Side-chain substitutions in a minibinder against a DUF3368 protein

The target is a bacterial DUF3368 domain-containing protein.

Target sequence: MIIVSDSSPLISLSLISKLDLLTKIFSNIYIPAAVYNEITTPGKPYSKILSEFASGKTKSVKNKLSVSVLSKDLDNGEAEAIVLALENNIIRILIDEHKGRNIARANGLIPIGSLGILLRAKELKYIKEVKPYLDKLIQVKFRVSQSLYRKVLGYANELE

Starting binder sequence: MEKVERFLKELKEEDPEAYEELMRVFPGQPITEDLVKEFFILHFVNEPSEESNELFLKFLKER

All structures and binding effects described here, however plausible, are computed rather than measured.

The first mutant of the binder, E38P/F40M/E50Y, ranks lower than the starting design, which remains the parent sequence. In the parent, E38 in helix 3 forms a salt bridge with target R92, nearby F40 grazes target Y155, and E50 in helix 4 pairs with target K151. The mutant cannot be placed reliably on the target. It gives up both acidic groups and puts a proline inside a helix, and either change could be costly.

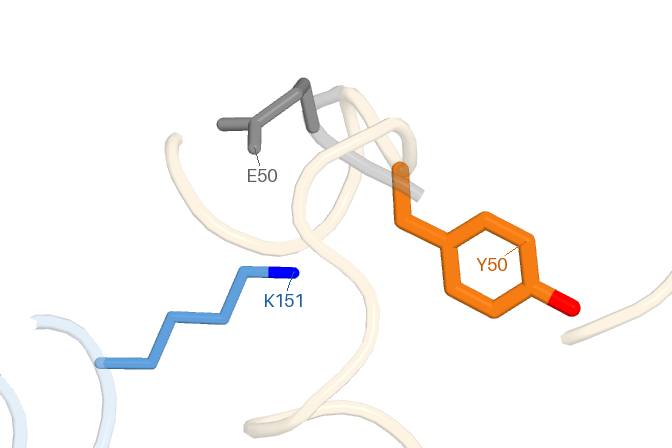
E50Y is overlaid on the parent's pose near target K151, with the old side chain gray, the new one orange and the target's residues blue. The close-ups each come from a single predicted structure, whose polar contacts are dashed; a bond that most other predictions lack is treated as absent in the text.

L42E is predicted to weaken binding. The leucine, in helix 3, rests against target I112 and R120, whereas the glutamate mutant has no dependable bound structure. The likely difficulty is that a carboxylate must shed water to occupy a place suited to a hydrocarbon, a cost the neighboring arginine apparently does not repay.

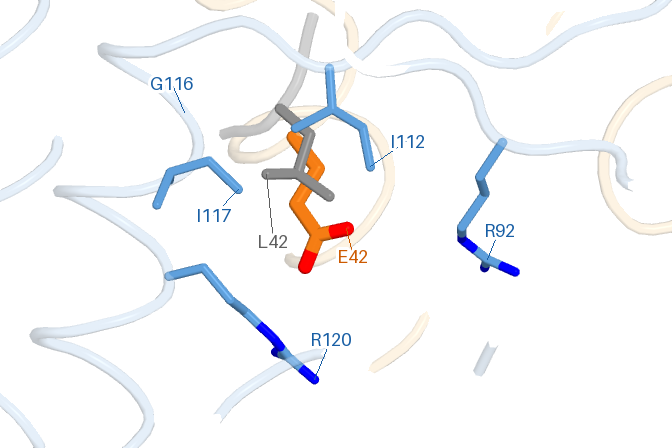
L42E is shown among target R92, I112, G116, I117 and R120.

E47K/E50K comes out behind in the prediction. Binder E47, in helix 3, has no consistent partner in this parent, while E50 pairs with target K151. The mutant's placement is uncertain, but turning two acids into bases plausibly creates repulsion at a site rich in arginine and lysine.

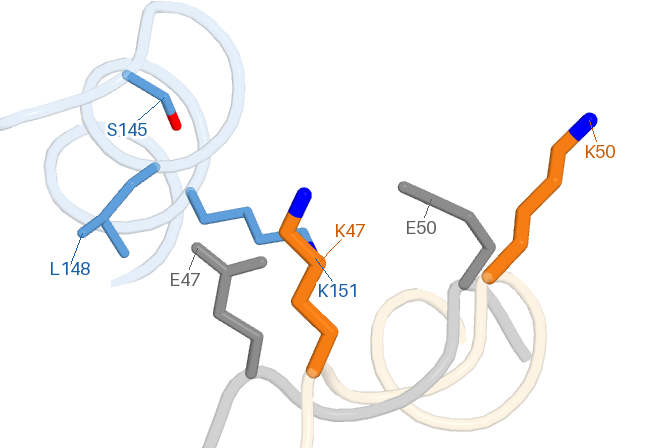
E47K/E50K is overlaid on the parent's pose beside target S145, L148 and K151.

With F56L, in helix 4, predicted binding diminishes. The parent's phenylalanine lies against target Y155, and no clear binding mode emerges with leucine. Both side chains are hydrophobic, so the result suggests that the size or flat face of the ring matters beside this tyrosine.

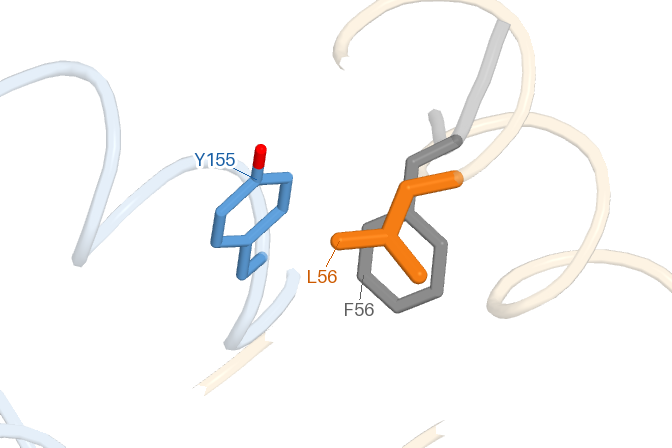
F56L is shown next to target Y155.

I41R, in helix 3, ranks lower. Isoleucine makes a nonpolar contact with target L119, and the arginine mutant yields no trustworthy complex for comparison. Its bulky guanidinium group may be hard to accommodate in this parent. The starting design is still the parent sequence.

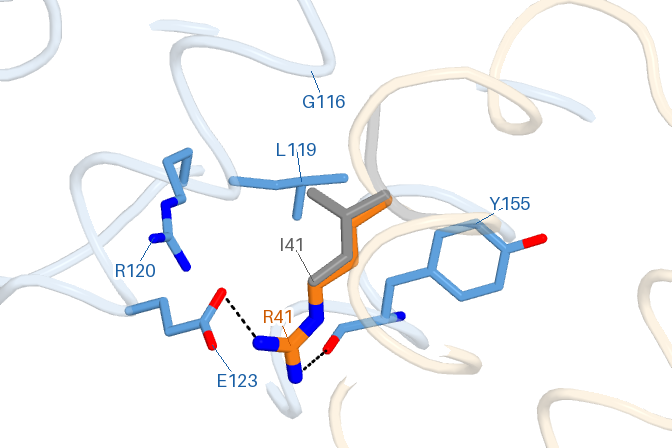
I41R is shown with target G116, L119, R120, E123 and Y155.

H43Y/N46Q is predicted to strengthen binding greatly and becomes the parent sequence. Both positions lie in helix 3. Where histidine touched only target I110, tyrosine spreads across target R92, I110 and I112 and hydrogen bonds to R92. Asparagine at binder position 46 was hydrogen bonded to target R105. Glutamine, one methylene longer, instead lies against target G113 and L115 and bonds to the backbone of S114 and L115.

Other hydrogen bonds appear as well: binder R24 reaches the backbone of target L109, and the backbones of binder V45 and E47 engage target K151. The pair seems to improve the seating of the binder as a whole, although this mutant cannot divide the credit between the two substitutions.

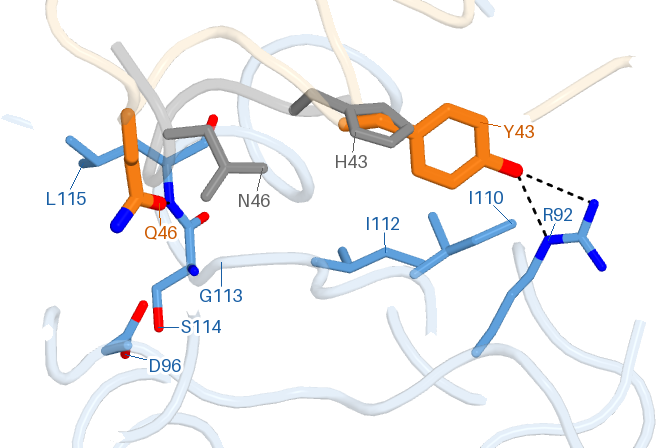
H43Y/N46Q is shown near target R92, I110, I112, G113, S114 and L115, with the earlier binder overlaid on the new pose.

I41A/Y43H/Q46N comes out far behind the new parent in the prediction. Alanine keeps the contact with target L119 but loses the one that I41 now makes with target R120. Histidine retreats to target I110 alone, and asparagine finds no stable partner. The backbone bonds from binder V45 and E47 to target K151 also vanish. Undoing the previous pair of substitutions probably explains much of the loss, though the shortened residue 41 may contribute.

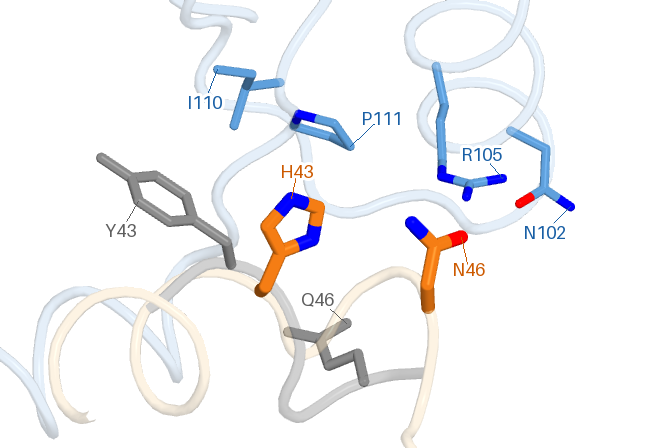
Y43H/Q46N is shown near target N102, R105, I110 and P111, with the parent overlaid on the mutant's pose.

For I41N/V45I/N53M, binding is predicted to weaken sharply. In the parent, I41 meets target L119 and R120, V45 in helix 3 fits against target L119 and Y155, and N53 in helix 4 touches target K151 and hydrogen bonds to Y155. The mutant's contacts cannot be assigned with confidence. Less nonpolar surface at 41, crowding at 45 and removal of the amide at 53 are all possible causes.

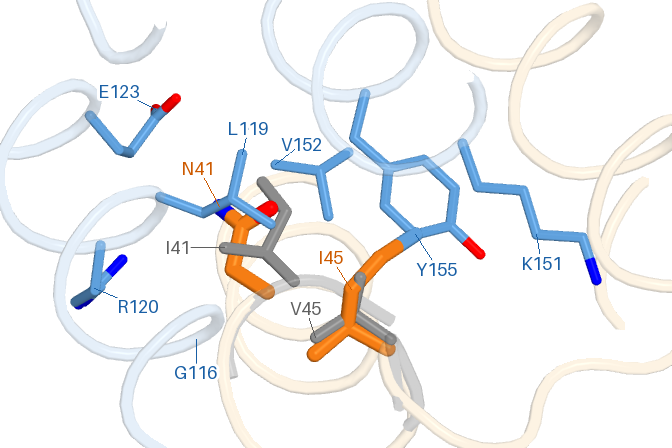
I41N/V45I is shown with target L119, R120, E123, K151, V152 and Y155.

E47Y ranks far lower. Although E47 had no regular partner in the starting design, in the present parent it forms salt bridges with target R101 and R105. Tyrosine cannot supply that charge, and the mutant has no well-defined bound position. Loss of the salt bridges is the likely cause, which illustrates how a residue's role can change after substitutions around it.

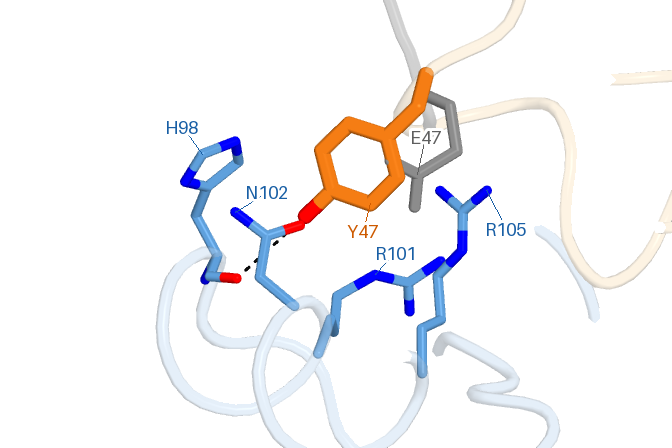
E47Y is shown beside target H98, R101, N102 and R105.

P48A is predicted to boost binding and is carried into the parent sequence. The proline, in the loop after helix 3, had no lasting contact in the preceding parent. Alanine touches target K151 and hydrogen bonds to it through the backbone, while binder E47 gives up its own bond to that lysine. Binder Q46 leaves target L115 and bonds to the backbone of target D96, the backbone of binder Y43 bonds to target R101, and binder V45 gains packing against K151. Removing the proline ring probably lets this stretch of backbone settle into a better fit.

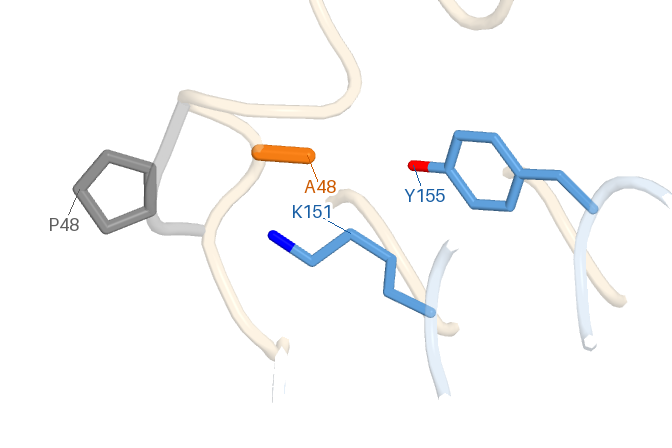
P48A is shown near target K151 and Y155, with the earlier binder overlaid on the new pose.

E38D/Q46F/F56M falls far behind in the prediction. In the parent, E38 only brushes target M1 and R120, Q46 hydrogen bonds to target R101 and the D96 backbone, and F56 leans on target Y155. No reliable complex is obtained for the mutant. Phenylalanine cannot reproduce the glutamine's side-chain hydrogen bonds, and methionine removes the ring at 56, but their effects cannot be separated from each other or from that of E38D.

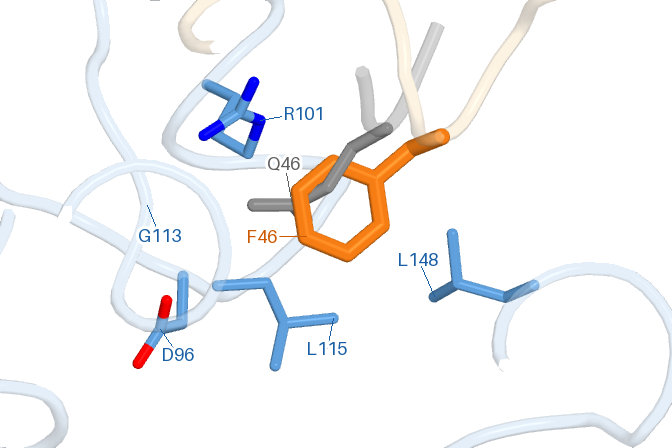
Q46F is shown among target D96, R101, G113, L115 and L148.

A48M/L60M is predicted to diminish binding substantially. Methionine at 48 retains the backbone bond to target K151, but lies against target Y155 instead of the lysine. In helix 4, residue 60 loses its faint contact with Y155. Binder V45 loses both its packing and its backbone bond with K151, and binder F40 leaves Y155 as binder N53 gains packing there. A long side chain in the loop may disturb the fit of its neighbors, although L60M could share responsibility.

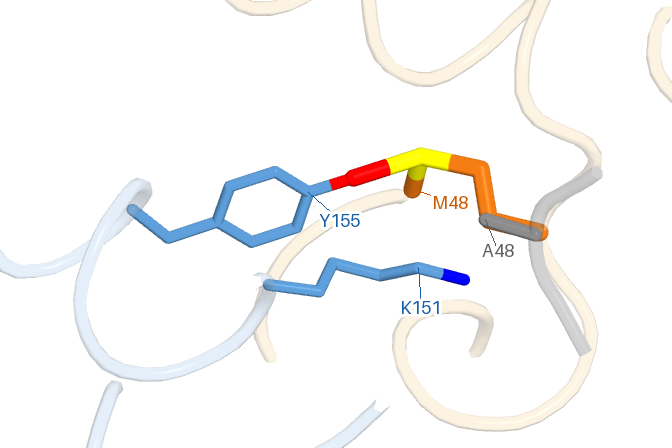
A48M is shown with target K151 and Y155.

I41Q ranks about level with the parent sequence and is not retained. Glutamine preserves the contact with target L119 and trades packing on target R120 for a hydrogen bond to target E123. Binder K37 also gains a salt bridge to E123, while binder E38 and L42 pick up contacts with target R120 and I117, respectively. Position 41 can thus accept a polar tip, but the added contacts bring no net predicted gain.

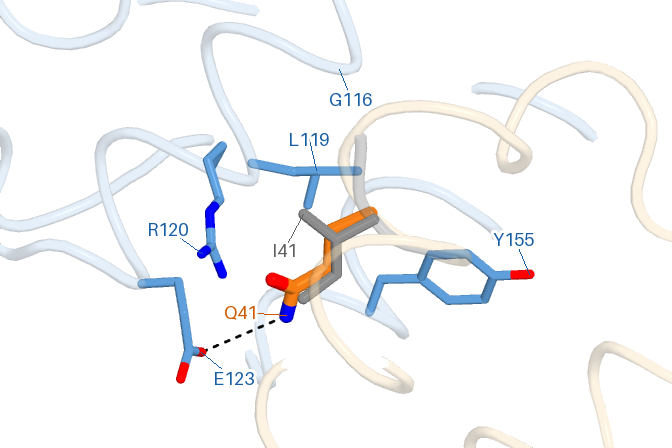
I41Q is shown among target G116, L119, R120, E123 and Y155.

E47R/A48I/L57A ranks much lower. The parent's E47 pairs with target R101 and R105, A48 sits against target K151, and L57 in helix 4 covers target G154 and Y155. How the mutant would sit is unclear. Each substitution carries a plausible penalty: a positive charge facing two arginines, a branched side chain in the loop, and less hydrophobic surface on helix 4.

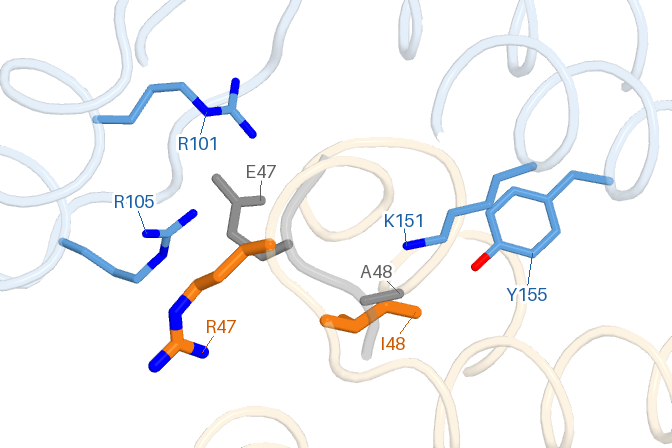
E47R/A48I is shown beside target R101, R105, K151 and Y155.

E2S/E20A/I41K comes out ahead in the prediction, and all three substitutions enter the parent sequence. Lysine at 41 keeps the contact with target L119, exchanges target R120 for Y155, and forms a salt bridge with target E123. Its chemistry suits the location, with methylene groups for the nonpolar surface and a terminal amine for the acid. Arginine, also positive, ranked lower here, but it has a different shape and was tried in a different parent.

Binder position 2, near the amino terminus, and position 20, in helix 2, make no persistent target contact before or after. Removing their negative charges could still affect the binder's fold or overall electrostatics, so the gain cannot be assigned to lysine alone.

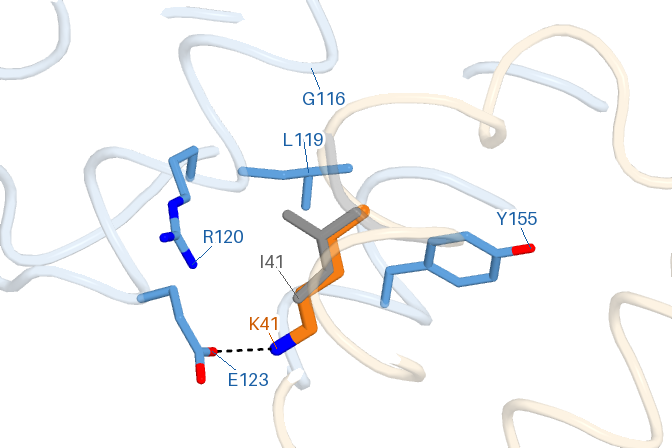
I41K is shown with target G116, L119, R120, E123 and Y155.

Y43H leaves predicted binding essentially unchanged, and the parent keeps its tyrosine. Histidine loses the hydrogen bond to target R92, yet maintains the packing on target I110 and I112 and the backbone bond to target R101. The bond to R92 therefore seems dispensable in this setting. This hints that N46Q mattered more in the earlier H43Y/N46Q pair, though the parent has changed since then.

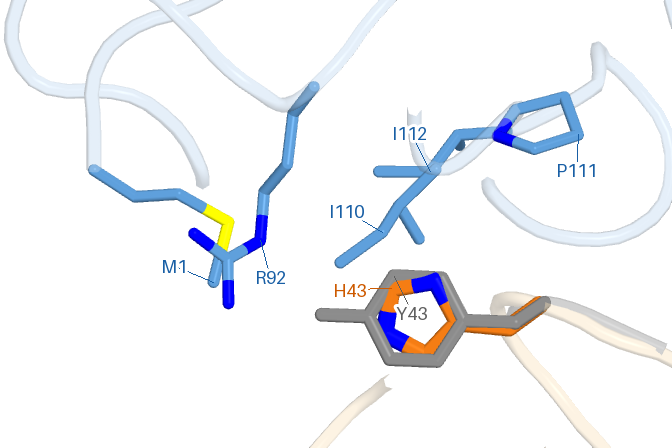
Y43H is shown near target M1, R92, I110, P111 and I112.

K37N/K41F/E47K ranks far lower than the parent sequence. All three positions lie in helix 3. In the parent, K37 only skims target E123, K41 rests against target L119 and Y155 while pairing with E123, and E47 forms salt bridges with target R101 and R105. The mutant's position on the target is too uncertain to assign new contacts. Phenylalanine cannot pair with an acid, and lysine at 47 would face two positive side chains, so lost salt bridges and added repulsion are plausible causes, although no single substitution can be blamed.

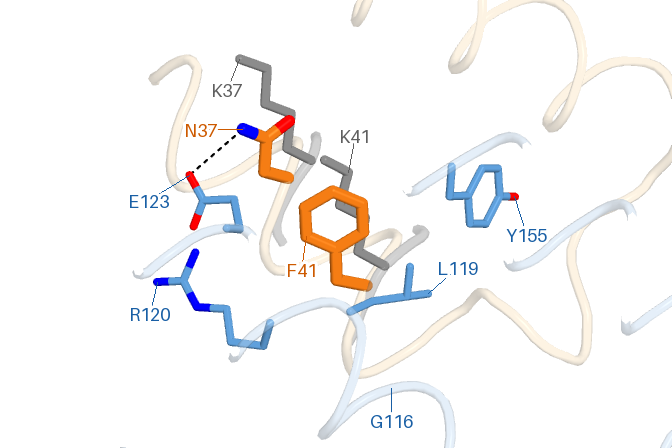
K37N/K41F is shown with target G116, L119, R120, E123 and Y155.

Q46G is predicted to weaken binding and is not kept. Glutamine lies against target R101 and hydrogen bonds to both it and the backbone of target D96, whereas glycine makes only a glancing contact with target L148. Binder V45 also loses its hold on target K151 and V152 and gains target L115. New contacts from binder E50 to target K151 and binder N53 to target Y155 apparently fail to compensate. The missing amide is a likely cause, perhaps compounded by glycine's tendency to loosen a helix.

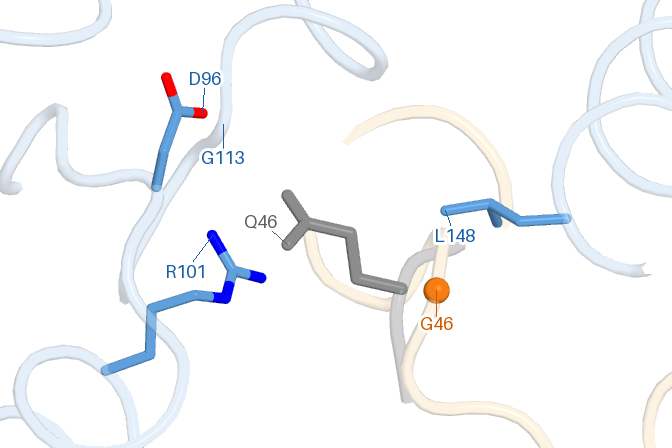
Q46G is shown among target D96, R101, G113 and L148.

The best design overall carries E2S/E20A/I41K/H43Y/N46Q/P48A. It ranks far higher than the starting design, and its interface is predicted with confidence.

Final binder sequence: MSKVERFLKELKEEDPEAYAELMRVFPGQPITEDLVKEFFKLYFVQEASEESNELFLKFLKER

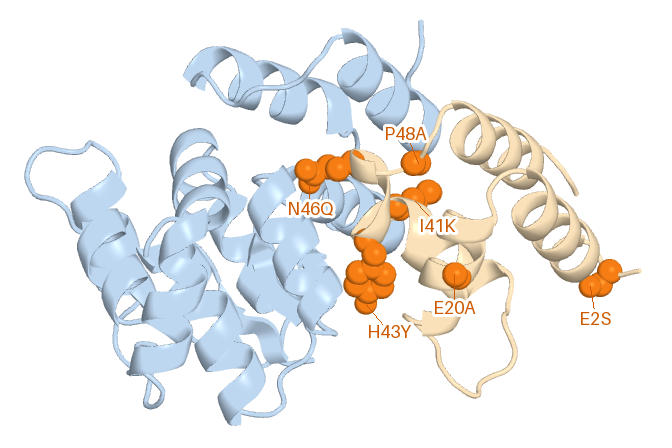
The whole final complex is shown with the target pale blue, the binder pale orange and the side chains that differ from the start as orange spheres.

Against this target, the predictions favor a binder whose helix 3 combines hydrophobic packing with well-placed polar groups. Binder L42 supplies a nonpolar side chain for target I112, G116 and R120, and binder V45 a compact one for target L119, K151, V152 and Y155. A ring at 43, either tyrosine or histidine, covers target I110 and I112. Glutamine is favored at 46 for hydrogen bonds to target D96 and R101, and glutamate at 47 for salt bridges to target R101 and R105. Position 41 accepts isoleucine, glutamine or lysine against target L119, with lysine also pairing with target E123 in the best design.

Beyond that helix, the predictions favor a small alanine at loop position 48, whose backbone engages target K151, and an aromatic residue at 56, which joins binder N53, L57 and L60 around target Y155. They disfavor an acid at 42, loss of the acid at 47, glycine at 46, proline at 48, leucine at 56 and, at least in the starting design, arginine at 41. Bulky residues at 46 or 48 and a positive charge at 47 also look best avoided, although that evidence comes only from mutants with several substitutions.